The starting design is a nanobody modelled against a carrier domain-containing protein from Amycolatopsis. All structures here are computed, so read every effect on binding as a prediction and not a measurement.

Target sequence: MSIDEFLEIVARECGLYLTQDDLRTDFDQLPRWDSFHLLKLLSAFEAATGRPLSATRFLESRSLADLHAQVGTTE

Starting nanobody: QVQLVESGGGLVQAGDSLRLSCAASGRTFSDYLDGWFRQALGKEREFVAVIRSSTGETYYTDSVKGRFTISRDNAKNTVYLQMNSLKPEDTAVYYCARIPANLRELYSGGLPLVYWGQGTQVTVSS

A model of the two together, with the target as the first chain:
């Protein structure tokens, strides 16, 4: 999944319009971001990739870069 | 700290309905998510549905939308999953979970502070 496609899904599901520079920002530094957003993204990325993702690994993620690595490593 | 006990699982046929319950006790957060996850044999634990304690807002994974309904009874501190039109693909151990909504609370110990139940088996035969 490209970085642009990834960020488009984040904007659609969470209403946050972020840039590539925001990928490395820890989640607890993002305004109005919470665990509900993580679960919405988990579901959206499973739908977009057609692959099951580990909920436990997703919840362990600390940044958008960590999430992108989990969906971006899918061939 | 938080104890979660699932019940209501069983063996049913495709097209049947089941209702799962998750009774919670112990620590209370100011805002949290109660959710259902499932794990089929040999697979990772996957998200099913979640409800936010403060607002009642719900979210579902695509494969269960329109068939499953999550709800909460605050007086009983219990969350439910109504599962309709069950398919063999829904066969799994279903876990309830309580997740702090606030990320600082979620990561306060360096690892995610997620409370899990022990699980209840749902088997859907064709």

Numbering runs sequentially along each chain, not by an antibody scheme. The nanobody's framework residues Phe37 and Phe47 lie against the target's helical Leu39, while CDR1 and CDR2 gather around target Phe36. CDR3 hydrogen-bonds to target Ser35 and spreads over the loops bearing Phe27, Trp33 and Arg62. Each trial mutates the baseline, the best design up to that point.

Problem: The binder's Gly109, in CDR3, has no steady contact with the target. What does G109E do?

Solution: The design ranks about level with the baseline, which stays. Glu109 finds no steady partner either, so its charge probably has nothing to act on.

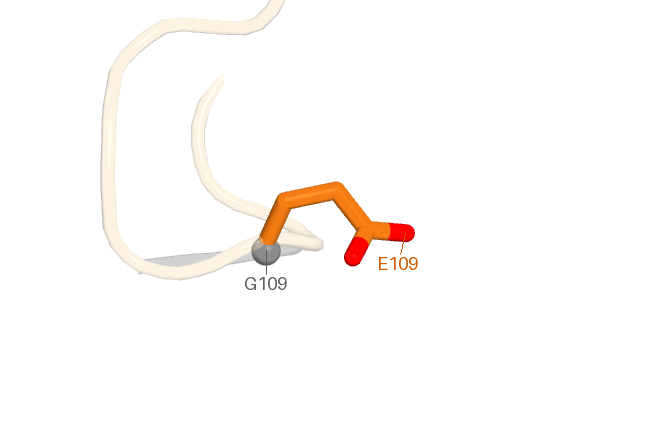
G109E, with no target residue near enough to draw; close-ups show the old side chain in gray, the new in orange and target residues in blue. Throughout, dashed lines are the polar contacts of just the one model drawn; some don't hold up in repeat predictions, and the text doesn't count them.

Problem: Pro112 in CDR3 rests against target Glu60. How does P112K fare?

Solution: Predicted binding is essentially unchanged, and the proline stays. Lys112 forms no salt bridge with Glu60, or any other lasting contact. The binder loses some interactions, including hydrogen bonds to target Leu59 and Arg62, but gains packing on Phe27 and Leu59, which may compensate.

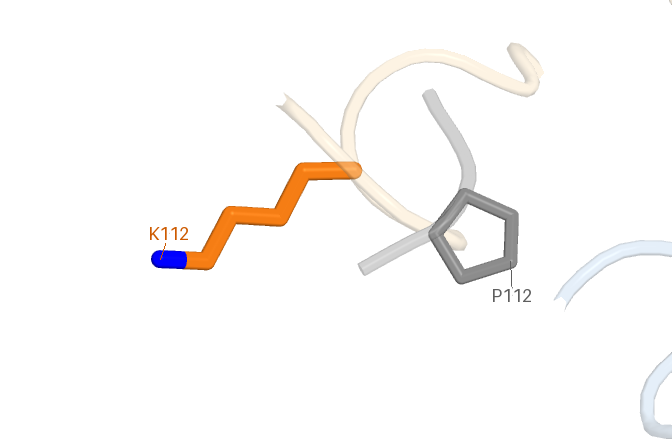
P112K, with the old binder laid onto the new pose and no target residue in drawing range.

Problem: Arg52 in CDR2 forms a salt bridge with target Asp34 and leans on Phe36. What follows from R52G?

Solution: The rank holds, and the baseline is kept. Glycine gives up both contacts, while the binder gains a hydrogen bond to target Ser35 and packing on Thr56. Either these offset the loss or the salt bridge contributes little.

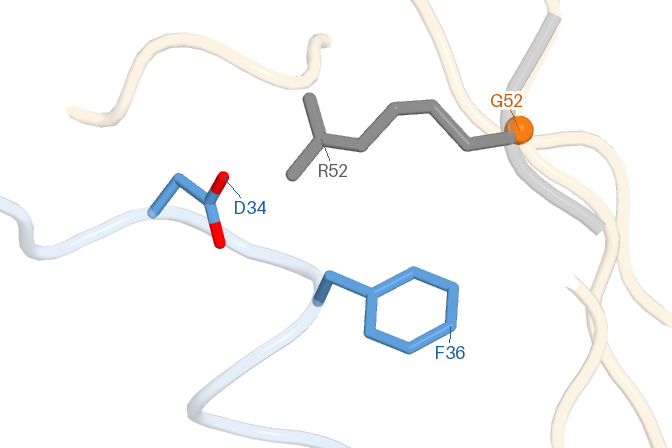
R52G beside target Asp34 and Phe36.

Problem: Ala101 in CDR3 makes a backbone-to-backbone hydrogen bond with target Ser35. What is the effect of A101N?

Solution: The modelled interaction is about as strong as before, so alanine remains. Asn101 keeps that bond and adds hydrogen bonds to target Asp34 and the backbone of Ser35 and Phe36. However, the binder's Arg52 loses Asp34 and Phe36, and its Leu103 loses Ser35, which suggests an even trade.

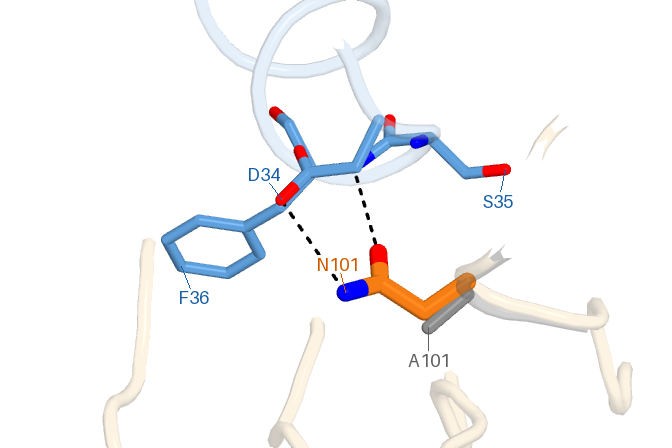
A101N with target Asp34, Ser35 and Phe36.

Problem: Leu103 in CDR3 sits against target Phe27, Trp33, Asp34 and Ser35. Where does L103Y rank?

Solution: It ranks higher and becomes the baseline. Tyr103 retains those neighbours and also reaches target Asp28. The likely benefit is that a longer side chain covers more of this partly aromatic, partly polar surface.

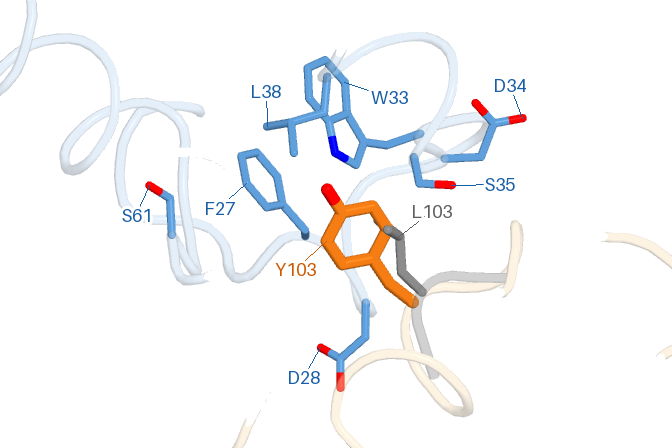
L103Y among target Phe27, Asp28, Trp33, Asp34 and Ser35.

Problem: Tyr107 in CDR3 hydrogen-bonds to the backbone of target Leu59, Glu60 and Ser61 and lies against Arg62. What happens with Y107F?

Solution: The two designs perform alike in silico, and tyrosine is retained. Phe107 touches Glu60 and Arg62 but makes none of those bonds, and the binder's Arg104 loses its bond to the backbone of target Asp28. A hydroxyl can also bond to water, which may explain why removing it costs so little.

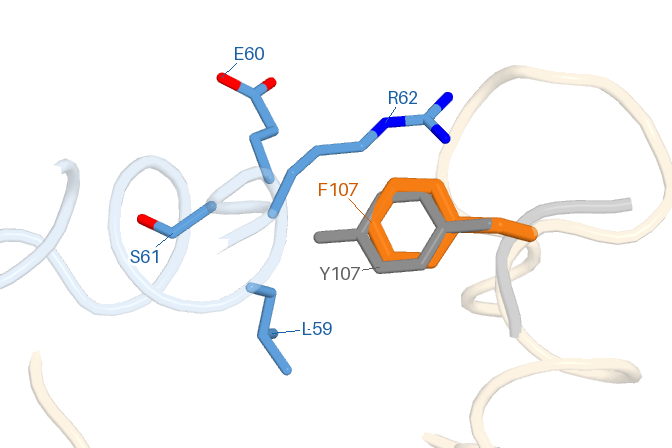
Y107F near target Leu59, Glu60, Ser61 and Arg62.

Problem: The binder's Tyr103 touches target Phe27, Asp28 and Trp33 through Ser35. How does Y103R compare?

Solution: Arginine roughly matches tyrosine in rank and does not replace it. Arg103 stays against Phe27 and Asp28, exchanging the other contacts for hydrogen bonds to the backbone of target Leu59 and Ser61. Since both residues reach Asp28 and leucine does not, reach may matter more than an aromatic ring.

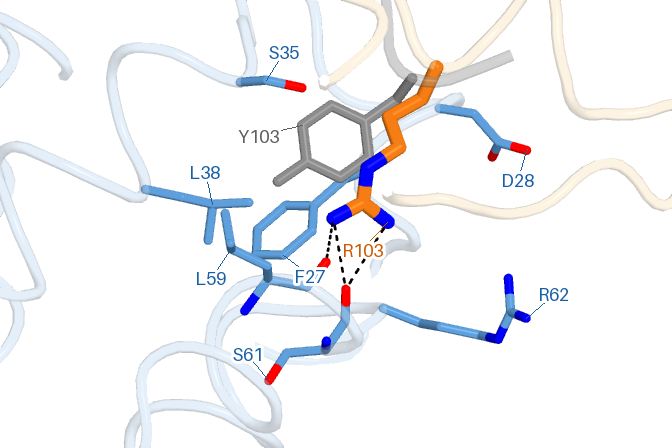
Y103R with target Phe27, Asp28, Leu59 and Ser61.

Problem: Leu33 in CDR1 contacts target Ser35 and Phe36. What comes of L33Y?

Solution: No clear change in binding is predicted, so leucine stays. Tyr33 hydrogen-bonds to target Asp34 and touches Phe36, and CDR3 picks up target Asp26 and Glu60. Meanwhile the binder's Val50 and Glu57 let go of Phe36, and its Tyr59 of Lys40. Gains and losses plausibly cancel.

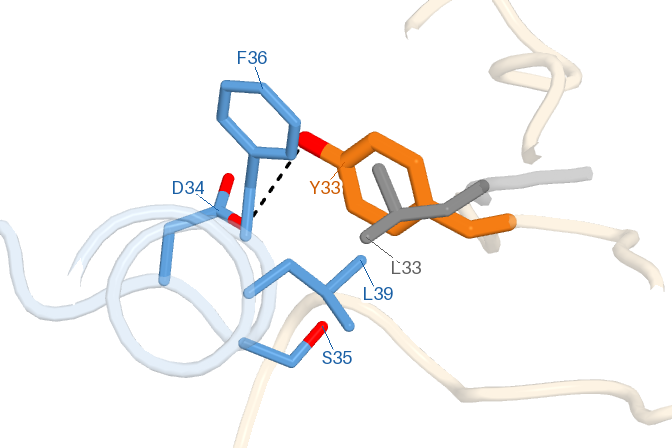
L33Y beside target Asp34, Ser35 and Phe36.

Problem: Tyr59 in CDR2 lies along a target helix, touching Phe36, Lys40 and Ser43. What does Y59W change?

Solution: The modelled complex is about equally stable, and the baseline stands. Trp59 covers the same residues and adds a hydrogen bond to Ser43, apparently too little to matter.

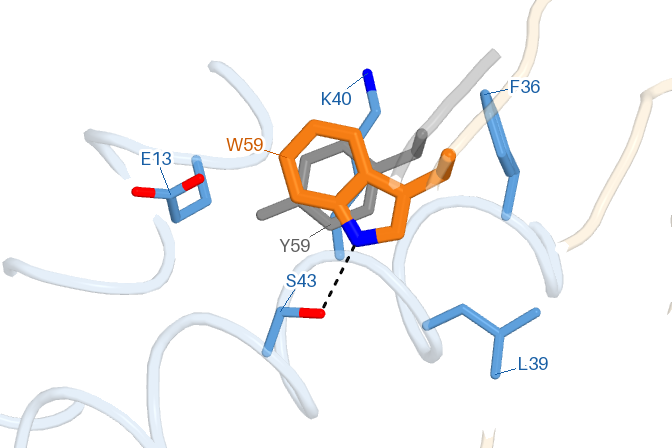
Y59W along target Phe36, Lys40 and Ser43.

Problem: The binder's Arg52 pairs with target Asp34 and touches Phe36. How does R52T perform?

Solution: It ties with the baseline and is set aside. Thr52 keeps the Phe36 contact without the salt bridge. Taken with the glycine result, this suggests that the charge pair is dispensable, as solvent-exposed ones often are.

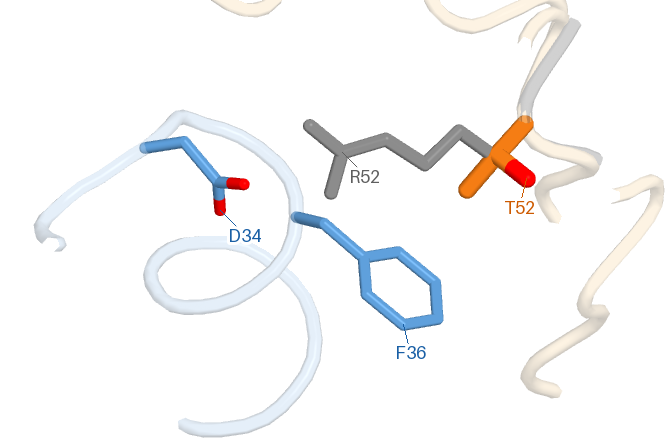
R52T next to target Asp34 and Phe36.

Problem: The binder's Tyr107 bonds to the target backbone from Leu59 to Ser61 and rests on Arg62. What is the result of Y107L?

Solution: The ranking hardly moves, and tyrosine stays. Leu107 touches target Asp28 instead, while the binder's Leu113 meets target Glu60. CDR3 seems able to settle comparably without a ring at position 107.

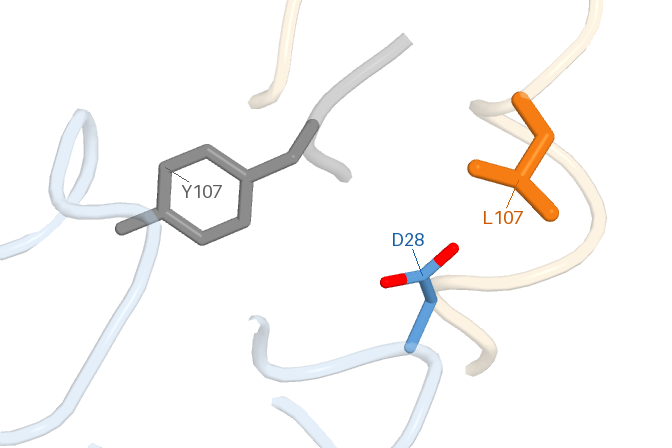
Y107L near target Asp28, with the old binder laid onto the new pose.

Problem: The binder's Tyr59 spans target Phe36, Lys40 and Ser43. What about Y59K?

Solution: Predicted binding stays much the same, as does the baseline. Lys59 touches only Phe36. Tyrosine, tryptophan and lysine all share that contact, so the others may add little.

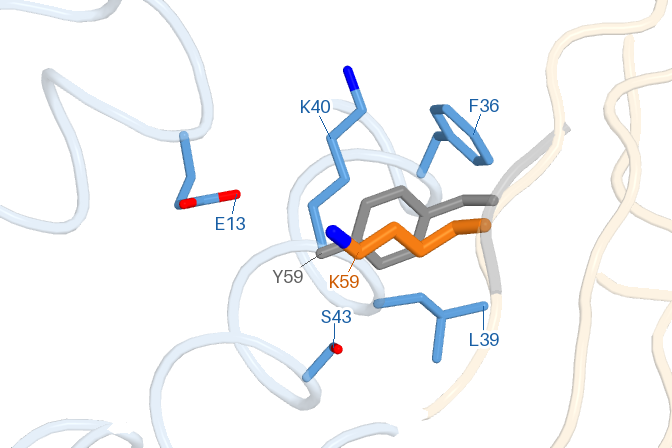
Y59K facing target Phe36, Lys40 and Ser43.

Problem: The binder's Ala101 holds target Ser35 through a backbone hydrogen bond. How does A101P turn out?

Solution: It ranks alongside the baseline and is not adopted. The bond survives, presumably through the carbonyl, since proline has no backbone NH. A main-chain interaction would explain why alanine, asparagine and proline all serve.

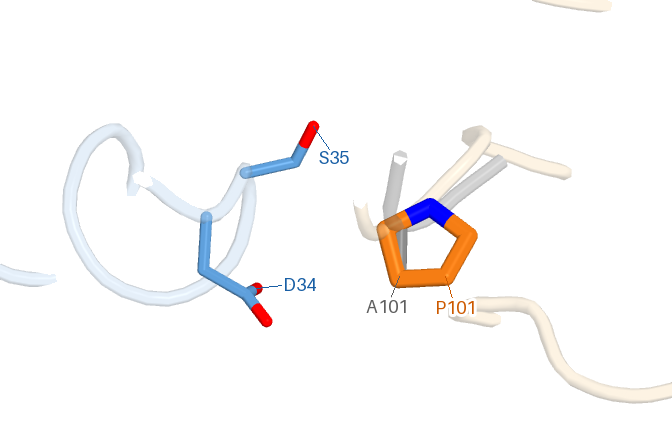
A101P beside target Asp34 and Ser35.

Problem: Ser30 in CDR1 makes no lasting contact with the target. What does S30G do?

Solution: The mutation is predicted to improve binding and is carried forward. Gly30 has no steady target contact either, so the contacts do not explain the gain. Glycine's backbone freedom might help the loop settle, but that is conjecture.

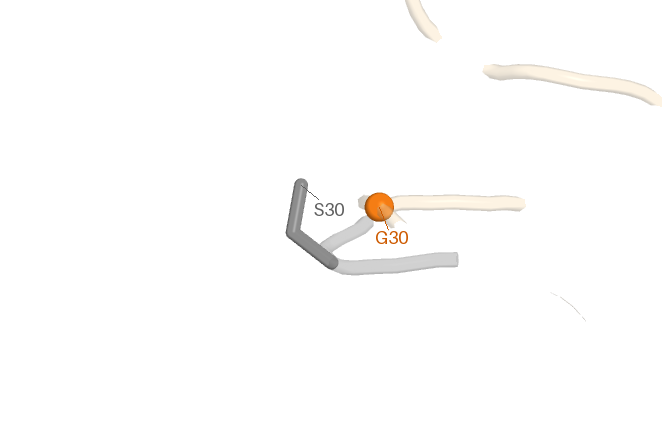
S30G, with no target residue close enough to draw.

Problem: Leu106 in CDR3 has no steady partner on the target. How does L106Y fare?

Solution: It outperforms the baseline in silico and takes its place. Tyr106 packs against target Leu59 and hydrogen-bonds to its backbone, and the binder's Pro112 gains contact with target Glu60. Tyrosine probably suits this spot because it offers both a ring for the nonpolar side chain and a hydroxyl for the main chain.

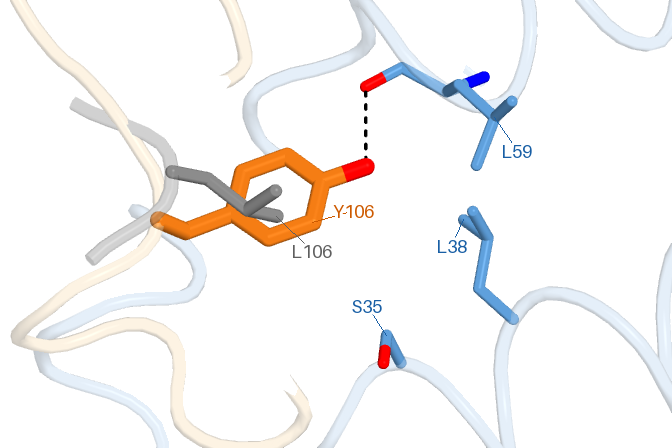
L106Y with target Ser35, Leu38 and Leu59.

Problem: In this baseline, the binder's Tyr107 bonds to the backbone of target Ser61 and touches Arg62. What does Y107F do here?

Solution: The modelled interaction gets neither clearly stronger nor weaker, and tyrosine is kept. Phe107 loses the bond but stays against Arg62, again suggesting that this hydroxyl is optional.

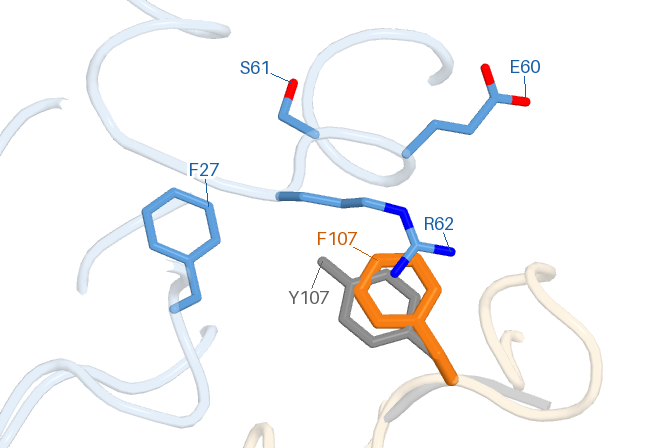
Y107F near target Phe27, Glu60, Ser61 and Arg62.

The best design overall carries S30G/L103Y/L106Y. It ranks far higher than the start, and its interface is predicted with confidence.

Final nanobody: QVQLVESGGGLVQAGDSLRLSCAASGRTFGDYLDGWFRQALGKEREFVAVIRSSTGETYYTDSVKGRFTISRDNAKNTVYLQMNSLKPEDTAVYYCARIPANYREYYSGGLPLVYWGQGTQVTVSS

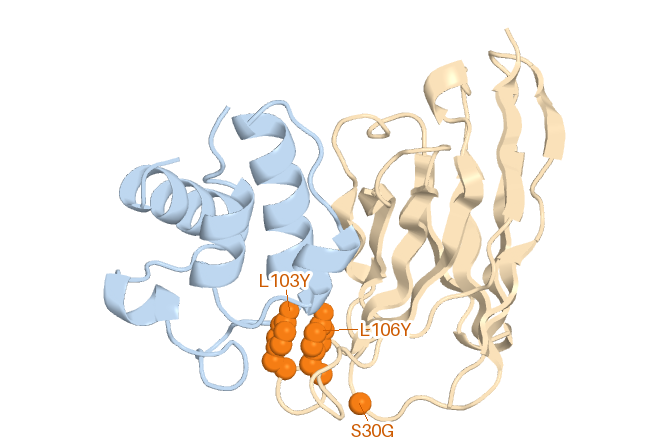
The final complex, with the target in pale blue, the binder in pale orange and the side chains that differ from the start as orange spheres.

The predictions favor a binder that covers the target's nonpolar Phe36, Leu39 and Leu59 while hydrogen-bonding to Ser35. The binder's Leu33, Phe37, Phe47, Val50, Ile99 and Trp116 supply hydrophobic cover, and the backbone of Pro100 and Ala101 holds Ser35. Most of these are never mutated here, so their importance is inferred from the models alone.

The favored changes are a long side chain at binder position 103, tyrosine or arginine, reaching target Phe27 and Asp28; tyrosine at 106, engaging both the side chain and backbone of target Leu59; and glycine at 30, for reasons that remain unclear. Binder positions 52, 59, 101 and 107 tolerate quite different side chains.

No trial clearly impairs predicted binding, so what to avoid is mainly unproductive change: charges that find no partner, as at binder positions 109 and 112, and new hydrogen bonds to target Asp34 that come at the expense of existing packing around Phe36.